User: What surface does this nanobody cover on its target, a nitrogenase-associated protein from Pseudomonadota?

Target: MSSVIFYEKPGCTGNARQKALLREAGHEVEARNLLVHPWTAGALRSFFGGRPVAEWFNTSAPRIKSGEVSPQTLDEAAALALMLAEPLLIRRPLIECDGRRECGFDAAIERWLAVAQPAGDREGCPRNGAHAAHEPHACPSPASPAAGAA

Starting nanobody: EVQLVESGGGLVQPGGSLRLSCAASGFTSSIRVMGWFRQAPGQEREFVALITTSDGITDYSDSARGRFTISRDNAKNTVYLQMNSLKPEDTGVYFCAADDGEADIDEAFYTYWGQGTQVTVSS

The predicted pose of the binder on its target:
């Protein structure tokens, strides 16, 4: 299909599966480390679209799970400032393809990028992730007839 | 609250095998990932293996891959680590960990921890 820029967290099982699915769909995937990318507020904001601010956050992040950060209480400026200071708070993945920028890995994004996926898990890691890798970051591949789909 | 209890550690010769168990109890319905970490004396704790509860996806550290196998008994909320071809470098305290969020090799993502079980590999 086309070249996809994929902003991930190294070590996230879901991001690894999502990259594999994109490559199997025929995309050339350029992975970038979201945690060290030099974000500006404007660049980051462009991935969230019209979503409510609370949906911009990685709810698995330790500071959110502990209650130290409460996304529901934040306006746009406060949310972006927190994310620039601590990129682990940013919902993953962030995807750019053909000038379009999106956040997450749901059914609408799969349709956009022509990714085939069984019903169920859309966003990767159990809440925000995906497959475990068996080679460097390979999971049981979707190409594996029975097991890979897991 | 979730409690994790490890068992199966011990002393073994190089080349030997051990099987670790971790039983989860309490409010376990929220658990989405379980895994194993280990810590050698004077070292940082390091990732060994993880497994997801919904679809059984696994990941391994480079040192574990090919020698260790993580598995889960869904009915008992128990995870196992089968360790084969053990080496002196595998010596350490092995900790079970669990969380209700994303599966990740970074220990910061794990809310619940066991007390650890000692594995010693020496001749």
């Amino acid at each position: 299909m086309s070249s996809v820029i994929f902003y991930e967290k190294p070590g996230c099982t879901g991001n690894a599966r999502q990259k594999a699915l994109l490559r199997e769909a025929g995309h050339e995937v350029e992975a970038r480390n979201l945690l060290v990318h030099p974000w500006t507020a404007g660049a980051l904001r462009s991935f969230f679209g019209g979503r409510p601010v609370a949906e911009w956050f990685n709810t698995s992040a330790p500071r959110i799970k502990s209650g130290e950060v409460s996304p529901q209480t934040l306006d746009e400026a406060a949310a972006l400032a927190l994310m620039l200071a601590e990129p682990l708070l940013i919902r993953r993945p962030l995807i750019e393809c053909d000038g379009r920028r999106e956040c997450g890995f749901d059914a609408a994004i799969e349709r956009w990028l022509a990714v085939a996926q069984p019903a169920g898990d859309r966003e990767g890691c159990p809440r925000n992730g995906a497959h475990a890798a068996h080679e460097p970051h390979a999971c049981p591949s979707p190409a594996s007839p029975a097991a890979g789909a897991a | 609250e979730v409690q994790l209890v490890e068992s199966g550690g011990g002393l073994v010769q190089p080349g030997g095998s051990l099987r670790l168990s971790c039983a989860a109890s309490g409010f376990t319905s929220s658990i989405r990932v379980m895994g194993w970490f280990r810590q050698a004396p004077g070292q940082e704790r390091e990732f060994v293996a993880l497994i997801t509860t919904s679809d059984g996806i696994t990941d391994y550290s480079d040192s574990a891959r090919g020698r260790f196998t993580i598995s889960r008994d869904n009915a008992k909320n128990t995870v196992y680590l089968q360790m084969n071809s053990l080496k002196p470098e595998d010596t350490g305290v092995y900790f079970c960990a669990a969380d209700d969020g994303e599966a990740d090799i970074d220990e910061a993502f794990y809310t619940y921890w066991g007390q650890g079980t000692q594995v010693t590999v020496s001749s």

Expert: It covers loops and helices bearing the target's basic K9, K65 and R92, nonpolar P62 and L88, and small G11, T13 and S60. Numbering is sequential along each chain, not by antibody convention. Every structure and effect here is computed, and none is confirmed by experiment.

User: Is binding diminished in the nanobody's T58→Y/E102→Y/A103→I variant?

Expert: Yes, predicted binding is greatly diminished. In the starting CDR3, E102 forms a salt bridge with target R92 and A103 hydrogen-bonds to target T13, while CDR2's T58 has no stable contact. The variant cannot be placed reliably, and no single mutation can be blamed.

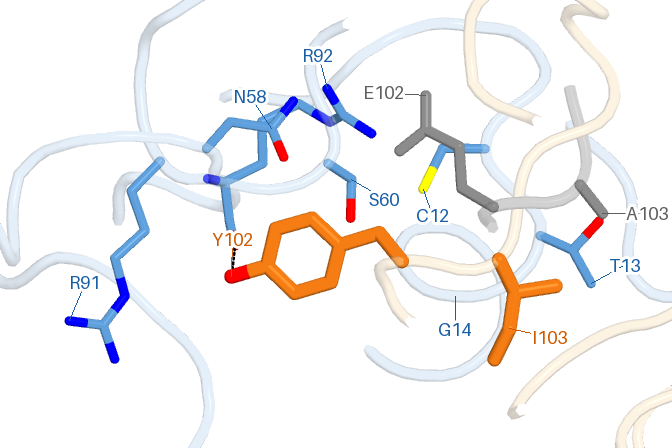
E102→Y/A103→I near target T13, S60 and R92, with old side chains gray, new ones orange and target residues blue. Here and below, any dashes link polar atoms that lie close in one sampled model; the text counts only contacts that most of the models share.

User: Does E102→D/D104→W bind less well than the starting design?

Expert: Yes, far less well in the prediction, with no dependable pose. It shortens the acid paired with target R92 and removes the one paired with target K9, plausibly costing both salt bridges.

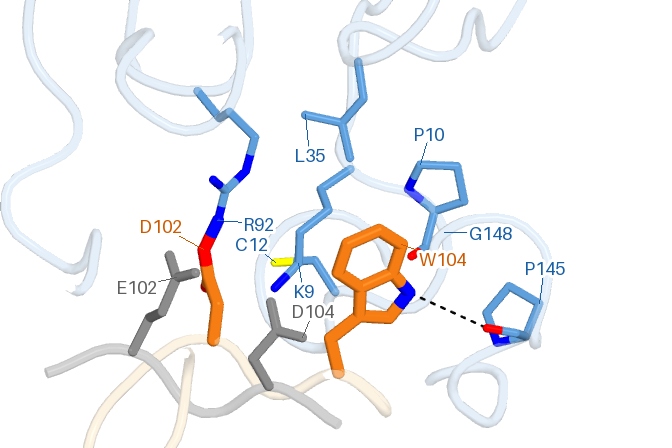
E102→D/D104→W near target K9, C12 and R92.

User: Can you tell me whether I57→S/A103→N/F109→M improves or worsens binding?

Expert: It worsens predicted binding. Binder position 57 goes from grazing target T13 to grazing R17. N103 keeps alanine's hydrogen bonds to target T13 but loses its packing, and M109 loses phenylalanine's contact with target S60. The pose shifts, and a new salt bridge from binder D106 to target K9 apparently cannot compensate.

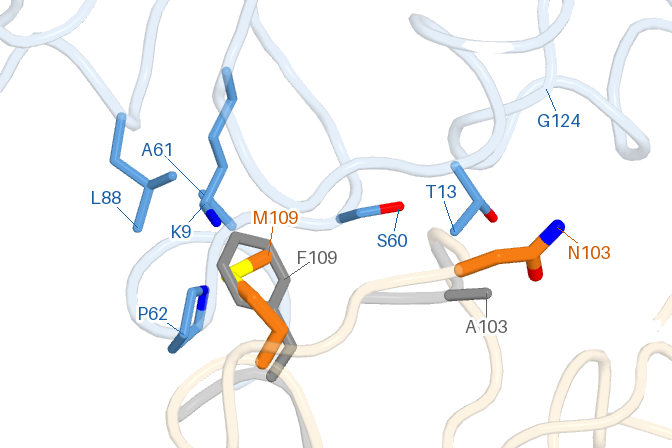
A103→N/F109→M near target K9, T13, S60, P62 and L88.

User: Is A103→T/F109→E likely to hurt the interaction?

Expert: Yes, it is predicted to hurt badly, leaving the pose uncertain. Binder F109 rests against target K9, S60, P62 and L88, and a carboxylate probably suits that partly nonpolar patch poorly, though A103→T may contribute.

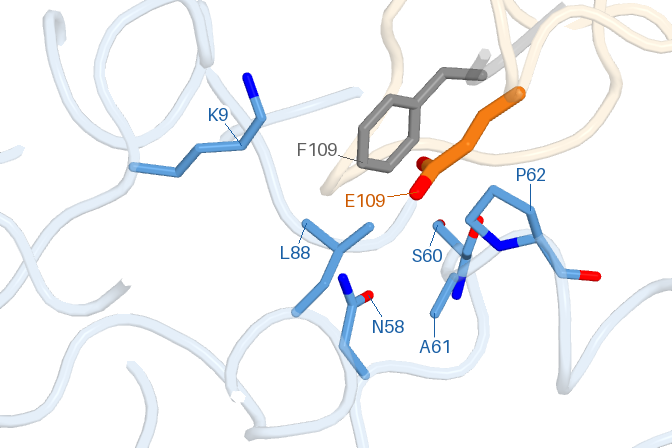
F109→E, overlaid on the earlier pose, near target P62 and L88.

User: Say whether A108→V hurts or helps binding.

Expert: It helps, by prediction. Alanine only brushes target P62, whereas valine packs against it in a shifted pose, its extra methyl groups probably covering the proline ring better. This variant becomes the current lead.

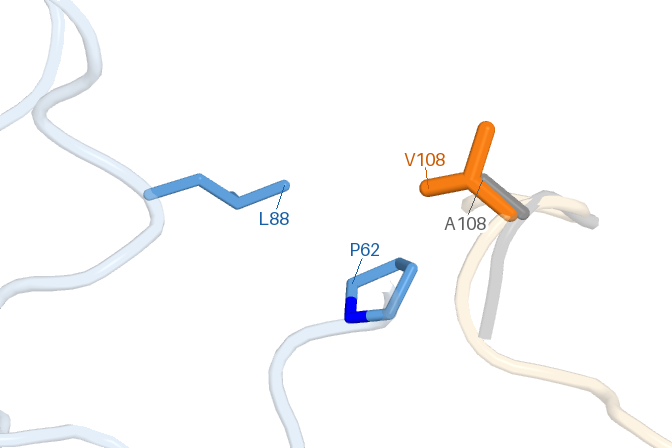
A108→V near target P62 and L88.

User: Is binding diminished when G101→Y is added?

Expert: Yes, modelled binding is diminished. Tyrosine packs against target S60 and K65, which glycine hardly reaches, but the pose moves. Despite other gains, binder D100 loses its salt bridge to target K65 and F109 leaves target P62, suggesting that bulk here displaces useful contacts.

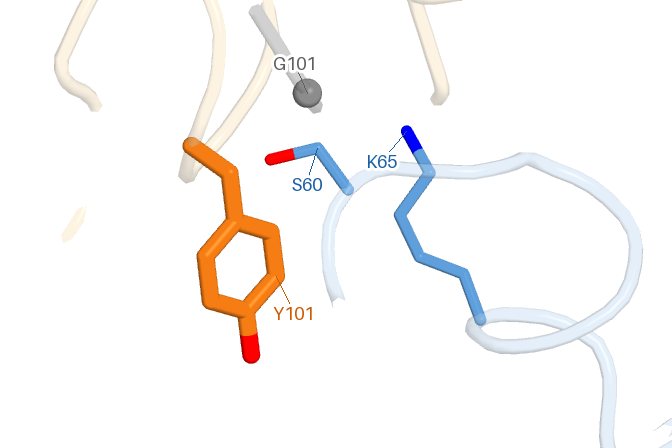
G101→Y near target S60 and K65.

User: Does I57→R bind less well than the current lead?

Expert: Yes, it is predicted to bind less well. Like isoleucine, this CDR2 arginine lies against target R17, and it adds a hydrogen bond to target T13. Repulsion between the neighboring positive charges probably outweighs that gain.

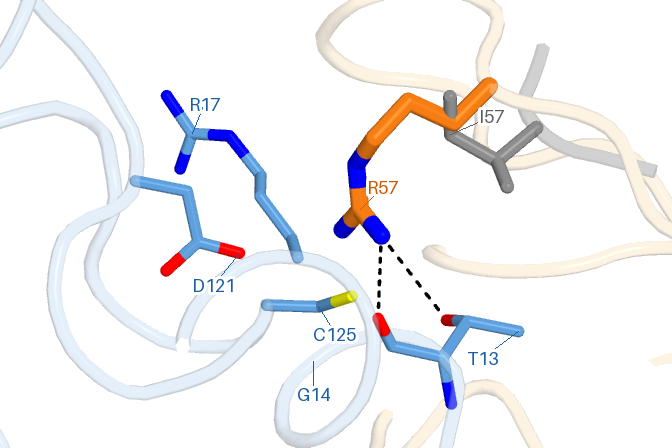
I57→R near target T13 and R17.

User: Does I57→M/F109→H improve or worsen binding?

Expert: It sharply worsens computed binding, and no trustworthy pose emerges. Histidine is more polar than phenylalanine and may fit target P62 and L88 poorly, but the change beside target R17 could also matter.

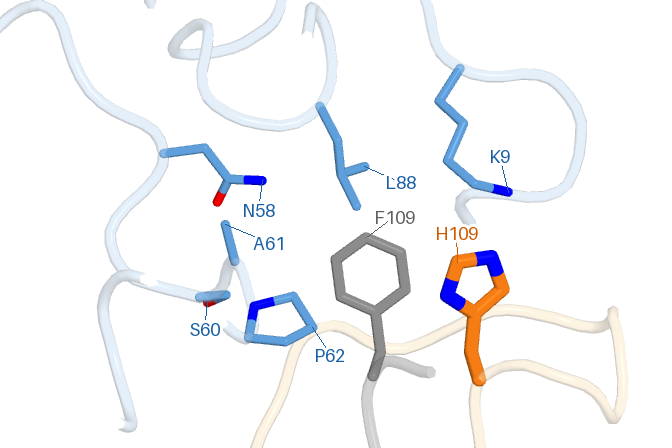
F109→H near target K9, S60, P62 and L88.

User: Is D55→Y/F109→L likely to hurt?

Expert: Yes, a large loss is predicted. Binder D55's salt bridge with target R17 gives way to tyrosine packing against target G120 and D121, while L109 misses target S60. As the pose shifts, binder I57 and V108 also lose their packing.

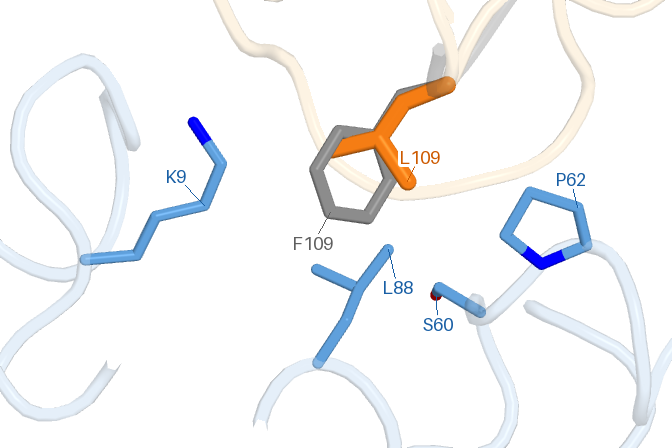
F109→L near target K9, S60, P62 and L88, with the old binder overlaid on the new pose.

User: Say whether E102→Y alone hurts or helps.

Expert: It hurts predicted binding severely, leaving no reliable placement. The glutamate pairs with target R92 and has a backbone hydrogen bond with target S60. A bulky, neutral ring cannot supply that charge pairing.

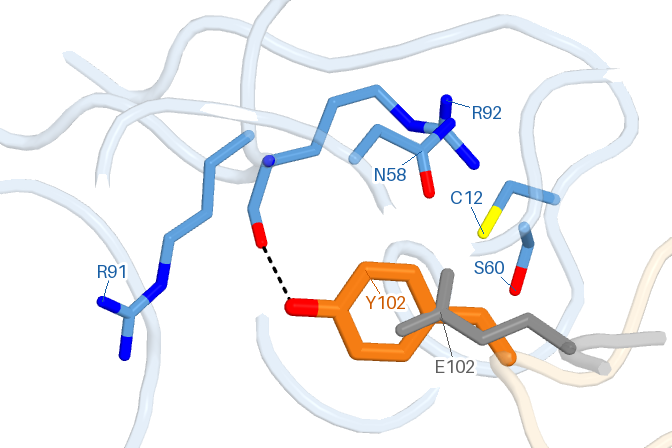
E102→Y near target S60 and R92.

User: Is binding diminished with E107→S/V108→S?

Expert: Yes, greatly, according to the prediction. Binder position 107 has no lasting contact either way, but S108 only skims target P62, where valine packed, and the pose shifts. Lost nonpolar contact may matter, as may lost negative charge near a basic surface.

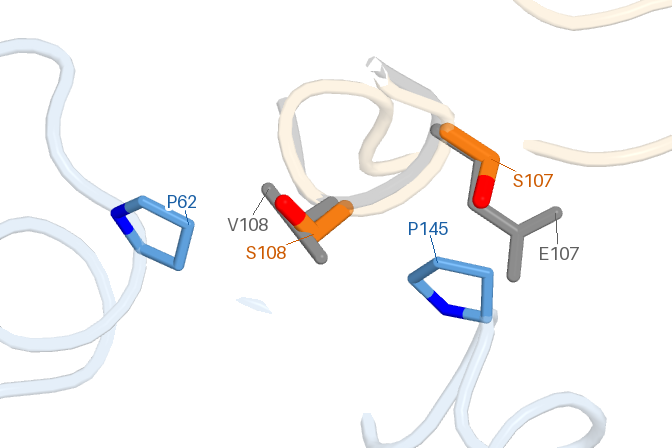
E107→S/V108→S near target P62, with the old binder overlaid on the new pose.

User: Does I31→L/I57→Y/I105→T bind less well than the current lead?

Expert: No, it is predicted to bind better and becomes the current lead. Y57 packs against target T13 as well as R17, T105 retains isoleucine's backbone hydrogen bond and packing with target G11, and CDR1 position 31 stays off the interface. Binder T111 loses its hydrogen bond to target K65. Tyrosine's broader, uncharged face could explain the gain, but its effect is not isolated.

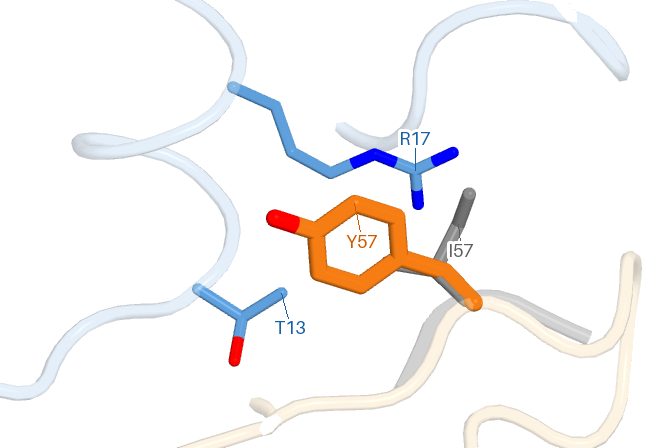
I57→Y near target T13 and R17, with the old binder overlaid on the new pose.

User: Can you tell me whether E102→L/A103→L improves or worsens binding?

Expert: It greatly worsens expected binding, with the pose unresolved. In the current lead, E102 engages target C12, N58, S60 and R92. Leucine cannot reproduce its polar side-chain contacts, and L103 may crowd target T13.

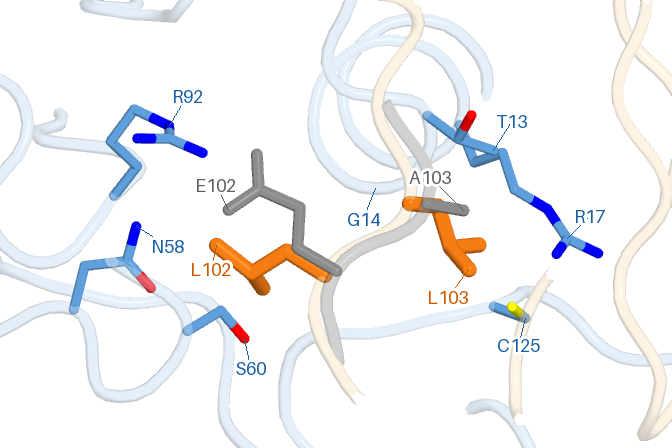
E102→L/A103→L, overlaid on the earlier pose, near target T13, N58 and R92.

User: Is D55→F/E102→F/T105→V likely to hurt?

Expert: Yes, predicted binding falls steeply, without a credible pose. The acids facing target R17 and R92 both disappear, which probably matters more than exchanging threonine for similarly shaped valine beside target G11.

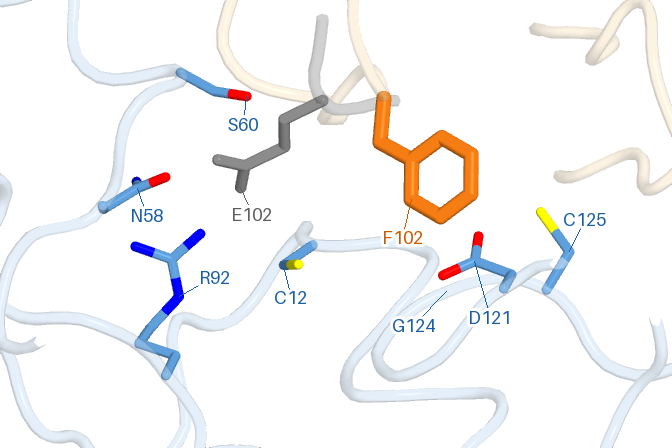
E102→F, overlaid on the earlier pose, near target N58, S60 and R92.

User: Say whether T52→I/T53→R hurts or helps.

Expert: It helps predicted binding, and both mutations join the current lead. Neither threonine contacts the target consistently; I52 now grazes target T13 and R17, while R53 finds no stable partner. Binder T111 regains its hydrogen bond to target K65, but these small changes do not clearly explain the gain.

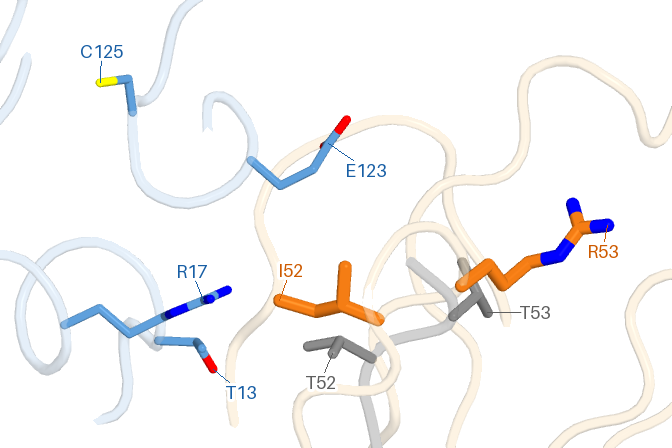
T52→I/T53→R near target T13, R17 and E123.

User: Is binding diminished with T105→S?

Expert: No, predicted binding is about the same, so the current lead keeps threonine. Serine loses the packing against target G11 but preserves the backbone hydrogen bond, which may matter more. Elsewhere, binder L50 gains contact with target T13 and T111 loses its bond to target K65.

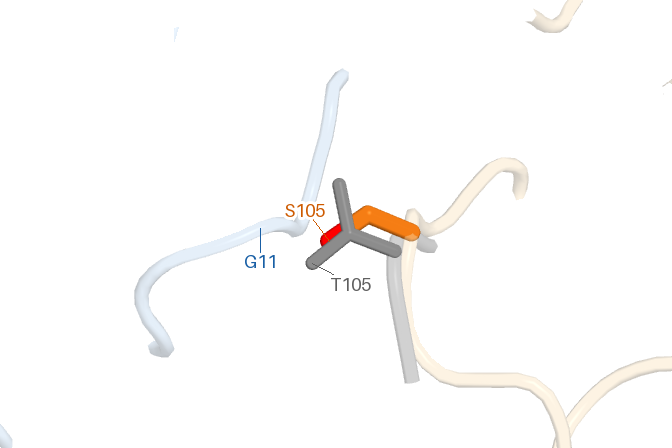
T105→S beside target G11.

User: Does D104→R bind less well than the current lead?

Expert: Yes, far less well as modelled, with no convincing placement. Binder D104 packs against target K9 and C12 and forms a salt bridge with that lysine. Arginine probably turns attraction into repulsion while adding bulk.

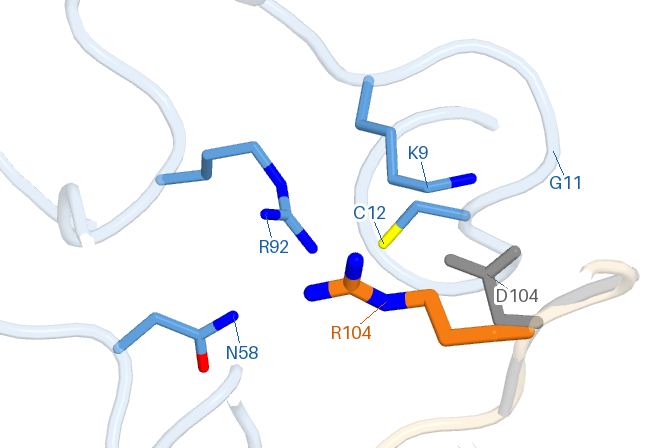
D104→R, overlaid on the earlier pose, near target K9 and C12.

User: Does E102→D improve or worsen binding?

Expert: It greatly worsens predicted binding. Aspartate keeps the backbone hydrogen bond with target S60 but loses the R92 salt bridge, N58 hydrogen bond and C12 packing; binder D104 also leaves target C12. The charge is unchanged, so the reach of glutamate's extra methylene appears decisive.

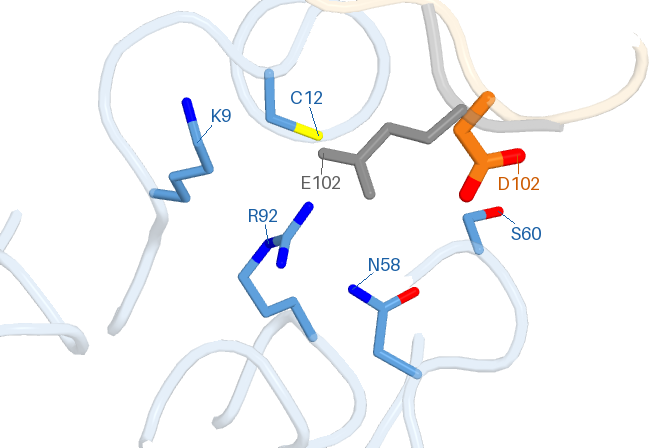
E102→D near target C12, N58, S60 and R92.

User: Which design is best overall?

Expert: The one carrying I31→L/T52→I/T53→R/I57→Y/I105→T/A108→V, which has a confidently modelled interface and far better predicted binding than the start.

Its sequence: EVQLVESGGGLVQPGGSLRLSCAASGFTSSLRVMGWFRQAPGQEREFVALIIRSDGYTDYSDSARGRFTISRDNAKNTVYLQMNSLKPEDTGVYFCAADDGEADTDEVFYTYWGQGTQVTVSS

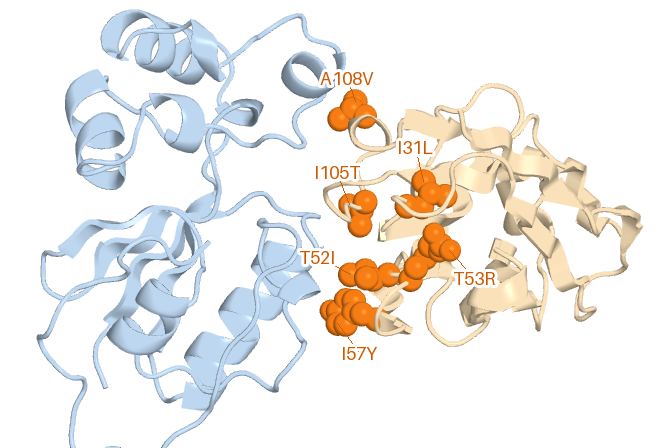
The final complex, with the target pale blue, the binder pale orange and side chains that differ from the start as orange spheres.

User: What does this target want from a binder?

Expert: The predictions favor binder acids facing the target's basic residues: D55 with R17, D99 and D100 with K65, D104 with K9, and E102 with R92, where even aspartate falls short. Binder A103 and T105 add backbone hydrogen bonds to target T13 and G11, with serine tolerated at 105.

Around these, they favor uncharged packing: valine at 108 against target P62 and, judging only from combined mutations, phenylalanine at 109 against target P62 and L88 and tyrosine at 57 across target T13 and R17. They disfavor replacing binder E102, putting arginine at 57 or 104, and placing a bulky ring at 101.